User: The target is a DUF47 domain-containing protein from Alphaproteobacteria.

Target sequence: MLMRLFRSLMPQDERFIERFCRHSENVVGGAMAFRDMLAGKASVEACYAELCRFEDAADEVTRETVTAIHRSFVTPFDRSQILDLSTALDDTIDLMKEAGRRIRRYDVAFTPQMRDMAECALRATIEIRDAMPLLGAIQSNVSRLSQMQRQVRAAESEADDLLDAGLRALFEGTSSAGHKLTVEKVYDLVESVVDRCEDVADVIEGIVIEQV

Starting nanobody, numbered sequentially rather than by an antibody scheme: EVQLVESGGGLVQPGGSLRLSCAASGVSDSNLSAGWFRQAPGKGREFVATHLPSTRPGRTNYADSVKGRFTISRDNAGNSVYLQMNSLRAEDTAVYYCLFVEFGDDDDGPPELYWGQGTQVTVSS

Here is the predicted structure of the unmutated complex.
Amino acid sequence: MLMRLFRSLMPQDERFIERFCRHSENVVGGAMAFRDMLAGKASVEACYAELCRFEDAADEVTRETVTAIHRSFVTPFDRSQILDLSTALDDTIDLMKEAGRRIRRYDVAFTPQMRDMAECALRATIEIRDAMPLLGAIQSNVSRLSQMQRQVRAAESEADDLLDAGLRALFEGTSSAGHKLTVEKVYDLVESVVDRCEDVADVIEGIVIEQV
Amino acid sequence: EVQLVESGGGLVQPGGSLRLSCAASGVSDSNLSAGWFRQAPGKGREFVATHLPSTRPGRTNYADSVKGRFTISRDNAGNSVYLQMNSLRAEDTAVYYCLFVEFGDDDDGPPELYWGQGTQVTVSS
Repeated sequence: MLMRLFRSLMPQDERFIERFCRHSENVVGGAMAFRDMLAGKASVEACYAELCRFEDAADEVTRETVTAIHRSFVTPFDRSQILDLSTALDDTIDLMKEAGRRIRRYDVAFTPQMRDMAECALRATIEIRDAMPLLGAIQSNVSRLSQMQRQVRAAESEADDLLDAGLRALFEGTSSAGHKLTVEKVYDLVESVVDRCEDVADVIEGIVIEQV
Repeated sequence: EVQLVESGGGLVQPGGSLRLSCAASGVSDSNLSAGWFRQAPGKGREFVATHLPSTRPGRTNYADSVKGRFTISRDNAGNSVYLQMNSLRAEDTAVYYCLFVEFGDDDDGPPELYWGQGTQVTVSS
């Protein structure tokens, strides 16, 4: 009953924006758990369990958005772009979960560069989350949405520099060949998470361009 | 059972070229990293190049001493890795070993390492 009353009072386009806000909050939660894993702030298993919980919650929001696309006559922007954004958000936290699943099994020590790259991913997801309510009034928020894009790209650029430094240290060091290639794989997984955040920002940029 | 067969080594003059090949058989998944390492007389085994499969075009990484001269590549359909060595120098003389690392896609154990037997490259005038 309360949900039906709430829906009757909230315009359909605001309900899509509300779902994006909830979706991105779960993505931030996943990024925090991923960062905590690589930073050693909690056990790897506890961090992976948190990743799984946030991914499950994000997946539920995806199903809500897909259902709403089919049932709504009015949308805040094109239906294909709503699906693209929802998919990009879901793919980001899916990748964090998959990366976390693999990384916890490789049994290698995490480097400061891996931790700092995960911090870059977290900052990128926070920028994306803070952009979600702005999608309700794109034309009056073009400058702030553009700033989000620049901040996400800056985080990706910083992660790239960290990756290069981490790989140089790894291959100049004395560790075994197997350890070198295993740690290289961990760096690849962490970088992929950061790259996915940039893909989300690119989707948002596409939406902004269509509205102006 | 995974087996690696290296080939393409030999004697070459400075400035010459060689192409090393490493073919793997018995590999059960496509999530393999590949690399080339080398061991000169009296030295430890050192890194030359890696090729890491990813969701994007494969990542490559090279030792500073070989950048711009060596190129690692892979067979898209198979489990072969190659090392194109151009502008060879006397200091490139070594036994070259390929390495494959199988990471697995599911709840497998730690990554598995597979080494080739080595192929001699000699750069001499």

Advisor: All structures and outcomes here are computed predictions, untested by experiment.

User: In the binder's CDR3, F103 rests against target Y106, T182 and K185. Tighter or looser binding after F103L?

Advisor: Looser, by prediction. Leucine still reaches target T182 and K185 but loses Y106, suggesting that the contact between aromatic rings matters. The starting design remains the incumbent.

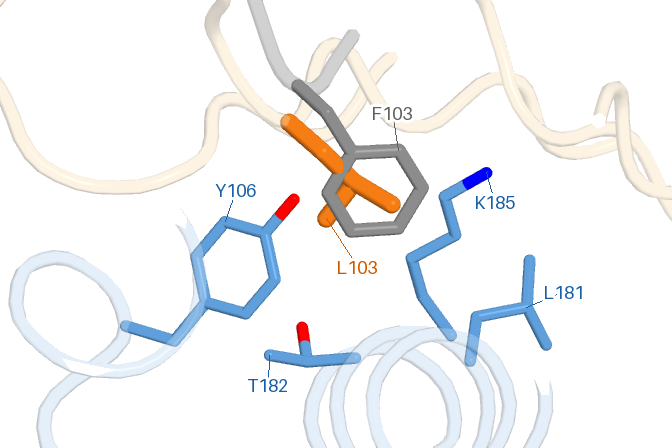
F103L beside target Y106, T182 and K185, with the old side chain gray, the new one orange and target residues blue. In every panel, a dashed line is a polar contact in that particular model; the description keeps to bonds found in a majority of the models.

User: Binder L52 in CDR2 lies against target E184, K185 and D188. In CDR3, D105 has a backbone hydrogen bond to target R101 and a salt bridge to R102, while binder D108 grazes target R105. Does L52T+D105T+D108Y weaken or strengthen binding?

Advisor: Neither; predicted binding is steady, so the incumbent stays. T52 hydrogen-bonds to target E184, while T105 and Y108 only brush target R101 and R105, respectively. Binder F37 also loses target L181. The new bond may offset the losses, but the individual effects cannot be separated.

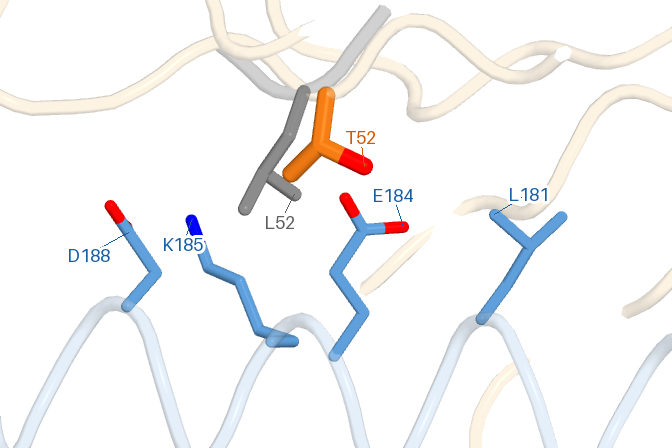
L52T beside target E184, K185 and D188.

User: Back to binder F103 and its contacts with target Y106, T182 and K185. Does the binder attach better after F103T?

Advisor: No, it is predicted to attach far less well, and no reliable bound structure emerges. Threonine is smaller and more polar than leucine, so it probably preserves even less of the ring's packing.

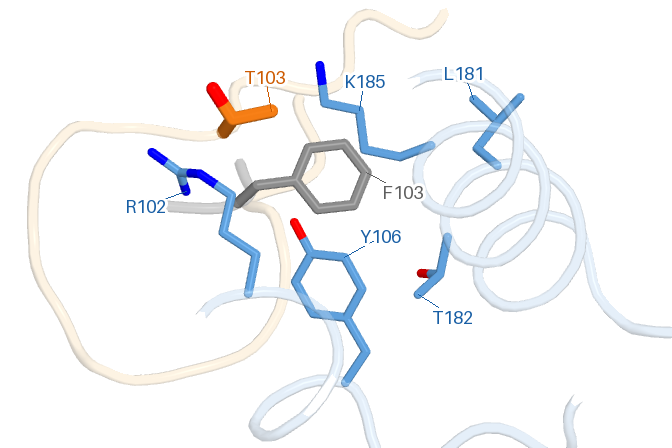
F103T beside target Y106, T182 and K185.

User: Binder L52 sits against target E184, K185 and D188. Is it correct to say that L52W outperforms the incumbent?

Advisor: No, it underperforms in predicted binding. Tryptophan touches target L163, L167, E184 and D188 and hydrogen-bonds to E184, but leaves K185. Its bulk may fit poorly here, though the contacts alone don't explain the decline.

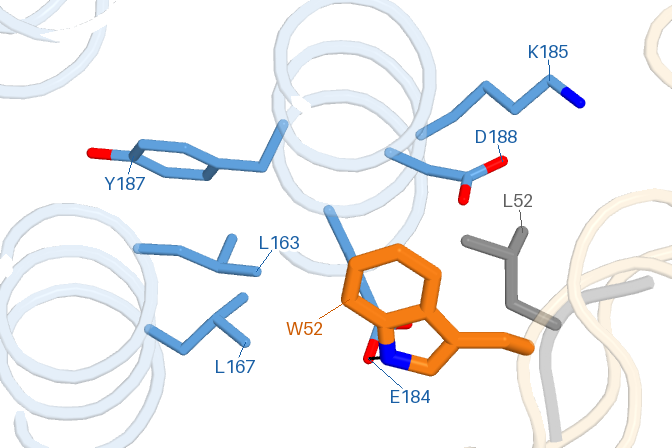
L52W among target L163, L167, E184 and D188.

User: Binder G35 in CDR1 makes only glancing contact with target L181. Does G35F leave binding unchanged?

Advisor: No, predicted binding drops sharply, with no dependable placement of the binder. Target L181 is already surrounded by binder S33, F37, T50, L99 and V101, so glycine probably leaves room that a ring would block.

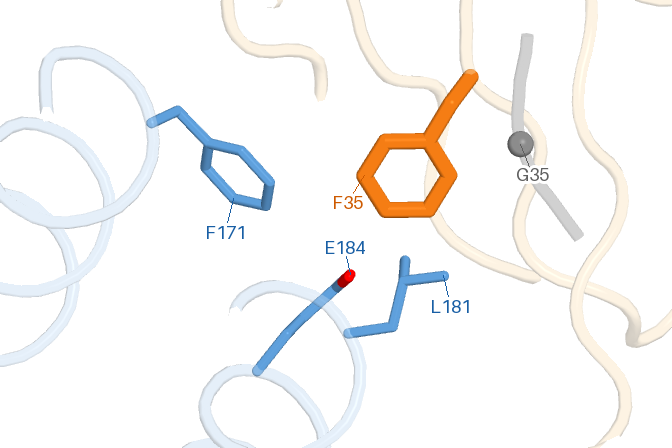
G35F near target F171, L181 and E184.

User: Binder G35 skims target L181, R59 in CDR2 forms salt bridges with target D188 and E191, and binder D105 engages target R101 and R102. Tighter or looser after G35L+R59K+D105N?

Advisor: Much looser in the prediction, and the complex is too uncertain to read contacts from. Crowding at binder position 35 would fit the G35F result, but either of the other changes could contribute.

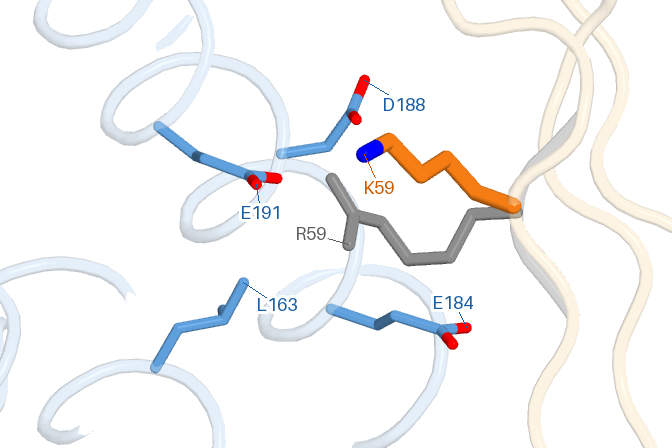
R59K, overlaid on the earlier design's pose, near target D188 and E191.

User: Binder L52 touches both acidic and basic target residues: E184, K185 and D188. Does L52E weaken or strengthen binding?

Advisor: It weakens predicted binding. Glutamate keeps those contacts and forms a salt bridge with target K185, but repulsion from E184 and D188 probably outweighs it. Elsewhere, binder D107 settles against target R105, and binder F37 loses target L181.

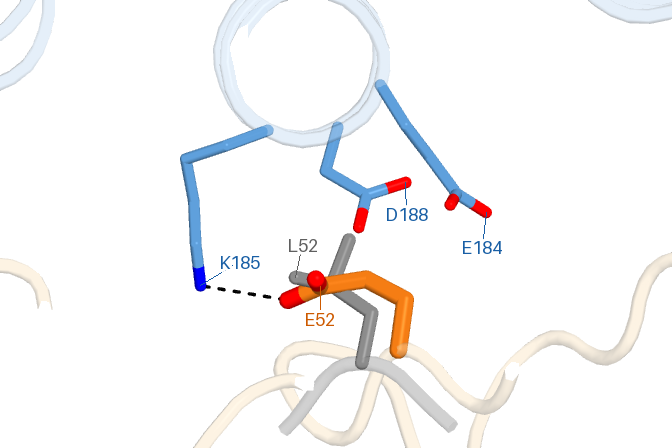
L52E beside target E184, K185 and D188.

User: Binder L113 in CDR3 leans on target G178. Does the binder attach better after L113S?

Advisor: Yes, it is predicted to attach better, and this design becomes the incumbent. Serine scarcely reaches target G178, so no added contact explains the gain. A smaller, polar side chain may relieve crowding or suit a partly exposed position.

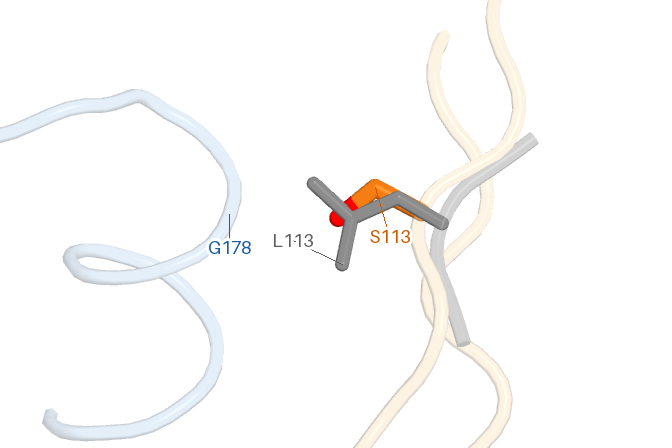
L113S beside target G178.

User: Binder D107 in CDR3 just brushes target R105. Does adding D107N outperform the incumbent?

Advisor: No, predicted performance is on par, and the change is not kept. Asparagine has no persistent target contact, suggesting that the charge contributes little here.

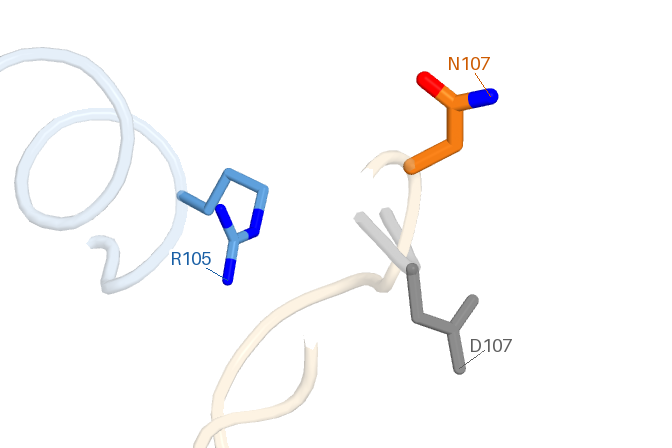
D107N near target R105.

User: Binder N31 in CDR1 grazes target R102, binder L52 meets target E184, K185 and D188, and binder D108 has no lasting contact. Does N31D+L52V+D108S leave binding unchanged?

Advisor: No, predicted binding goes up, and all three changes join L113S in the incumbent. D31 forms salt bridges with target R102 and K185, V52 keeps leucine's partners, and S108 lightly touches target R105. Binder R59 loses its bridge to target E191, while binder D64 is no longer near the like-charged target E172. The new salt bridges are a plausible cause, but no design isolates them.

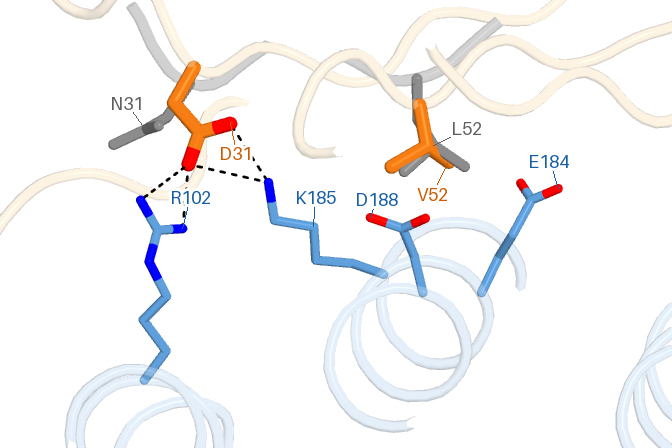
L52V and N31D with target R102, E184, K185 and D188.

User: Binder P110 in CDR3 has no stable target contact. Tighter or looser after P110G?

Advisor: Neither, really, in the prediction, so proline stays. Glycine only skims target R105, and the loop seems not to depend on proline's rigidity here.

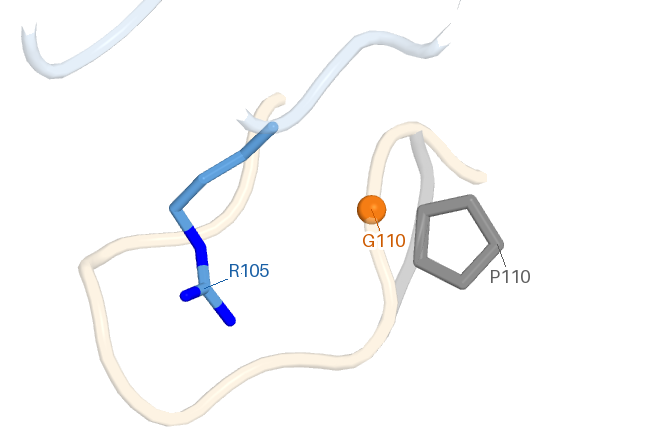
P110G near target R105.

User: Binder T55 in CDR2 hardly reaches target S192. Does T55R weaken or strengthen binding?

Advisor: Neither; computed binding holds steady, and the incumbent stands. Arginine lies against target L95 but also nears the positive R196, so packing and repulsion may cancel.

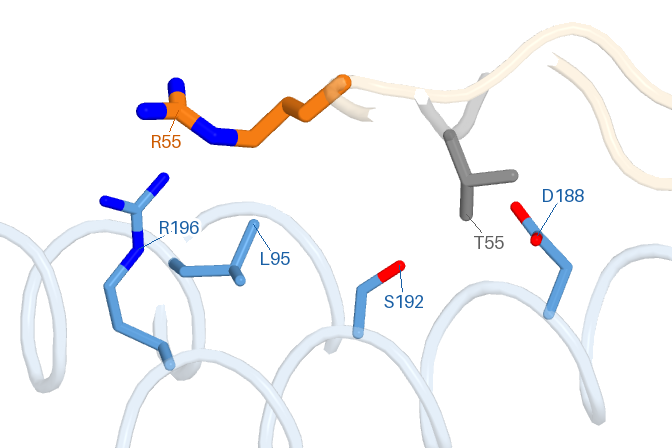
T55R among target L95, S192 and R196.

User: Binder L99 in CDR3 nestles against target A177 and L181. Does the binder attach better after L99F?

Advisor: No, it is expected to attach about as before, so leucine stays. Phenylalanine keeps both contacts and adds target G178. There seems to be room for a ring but little reward.

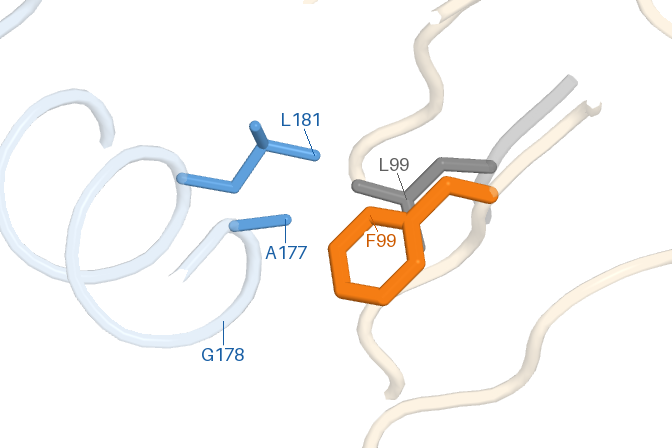
L99F beside target A177, G178 and L181.

User: At that same binder leucine, against target A177 and L181, is it correct that L99M outperforms the incumbent?

Advisor: No, modelled binding is on par, and the change is dropped. Methionine touches the same pair, suggesting that several sizeable hydrophobic side chains can do this job.

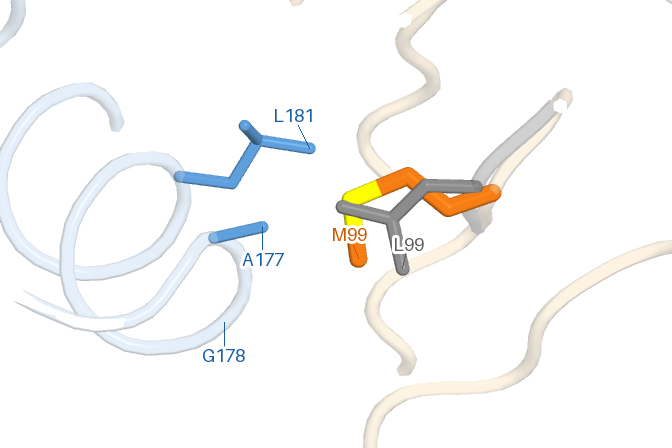
L99M beside target A177, G178 and L181.

User: Binder D106 in CDR3 rests on target R101 and forms a salt bridge with it. Binder T55 grazes target S192, and binder P110 has no regular partner. Does T55R+D106E+P110G leave binding unchanged?

Advisor: Yes, essentially unchanged by prediction, so the incumbent holds. E106 lies against target R101 and R105 and moves its salt bridge to R104. G110 brushes target R105. R55 approaches target R196, while binder R56 is no longer close to it. These look like even trades.

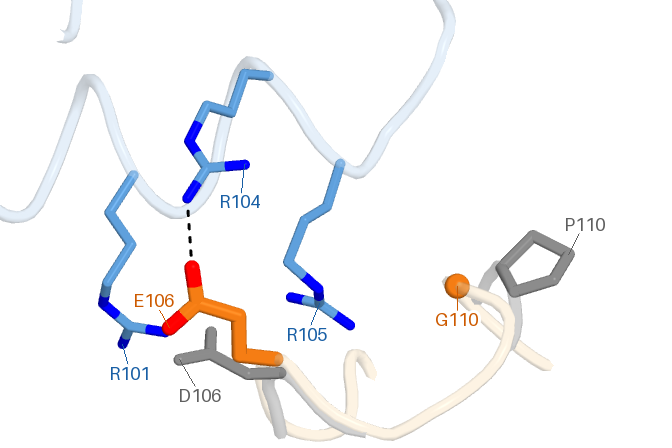
D106E and P110G near target R101, R104 and R105.

User: Again binder T55 skims target S192 and binder D106 pairs with target R101, while E112 in CDR3 makes no consistent contact. Tighter or looser after T55R+D106E+E112D?

Advisor: Neither, really, according to the prediction. R55 forms a salt bridge with target D199 but sits near R196. E106 only grazes target R101 and R105, D112 still lacks a steady partner, and binder G109 loses its backbone hydrogen bond to target R105. Gains and losses may balance, and the incumbent stays.

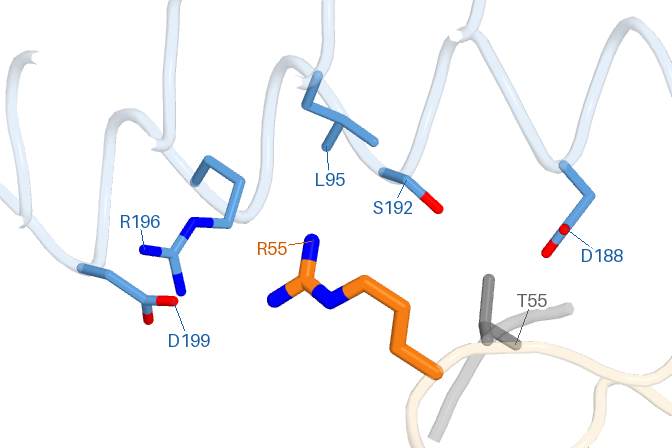
T55R among target S192, R196 and D199.

User: Which design is best overall?

Advisor: The one carrying N31D+L52V+D108S+L113S, which has a confidently modelled interface and is predicted to bind better than the start.

Final sequence: EVQLVESGGGLVQPGGSLRLSCAASGVSDSDLSAGWFRQAPGKGREFVATHVPSTRPGRTNYADSVKGRFTISRDNAGNSVYLQMNSLRAEDTAVYYCLFVEFGDDDSGPPESYWGQGTQVTVSS

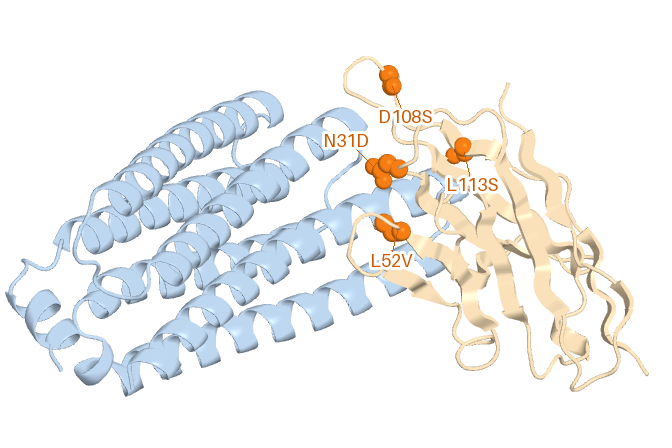
The final complex, with the target pale blue, the binder pale orange and side chains that differ from the start as orange spheres.

User: What does this target want from a binder?

Advisor: The predictions favor a largely hydrophobic surface over the target's helical F171, A177 and L181, supplied by binder F37, F47, T50, L99, V101 and W115. Leucine, phenylalanine and methionine all serve at binder position 99. Position 103 does best with its aromatic ring against target Y106, and position 113 prefers serine to leucine beside target G178.

Around that patch, the favored design pairs opposite charges: binder D31 with target R102 and K185, binder D106 with target R101, and binder R59 with target D188. Binder position 52 suits a modest, uncharged side chain such as valine or leucine.

The predictions argue against bulk at binder position 35, tryptophan or glutamate at 52, and smaller, nonaromatic residues at 103. The changes tried at binder positions 55, 106, 107, 110 and 112 bring no computed gain, even where they add contacts.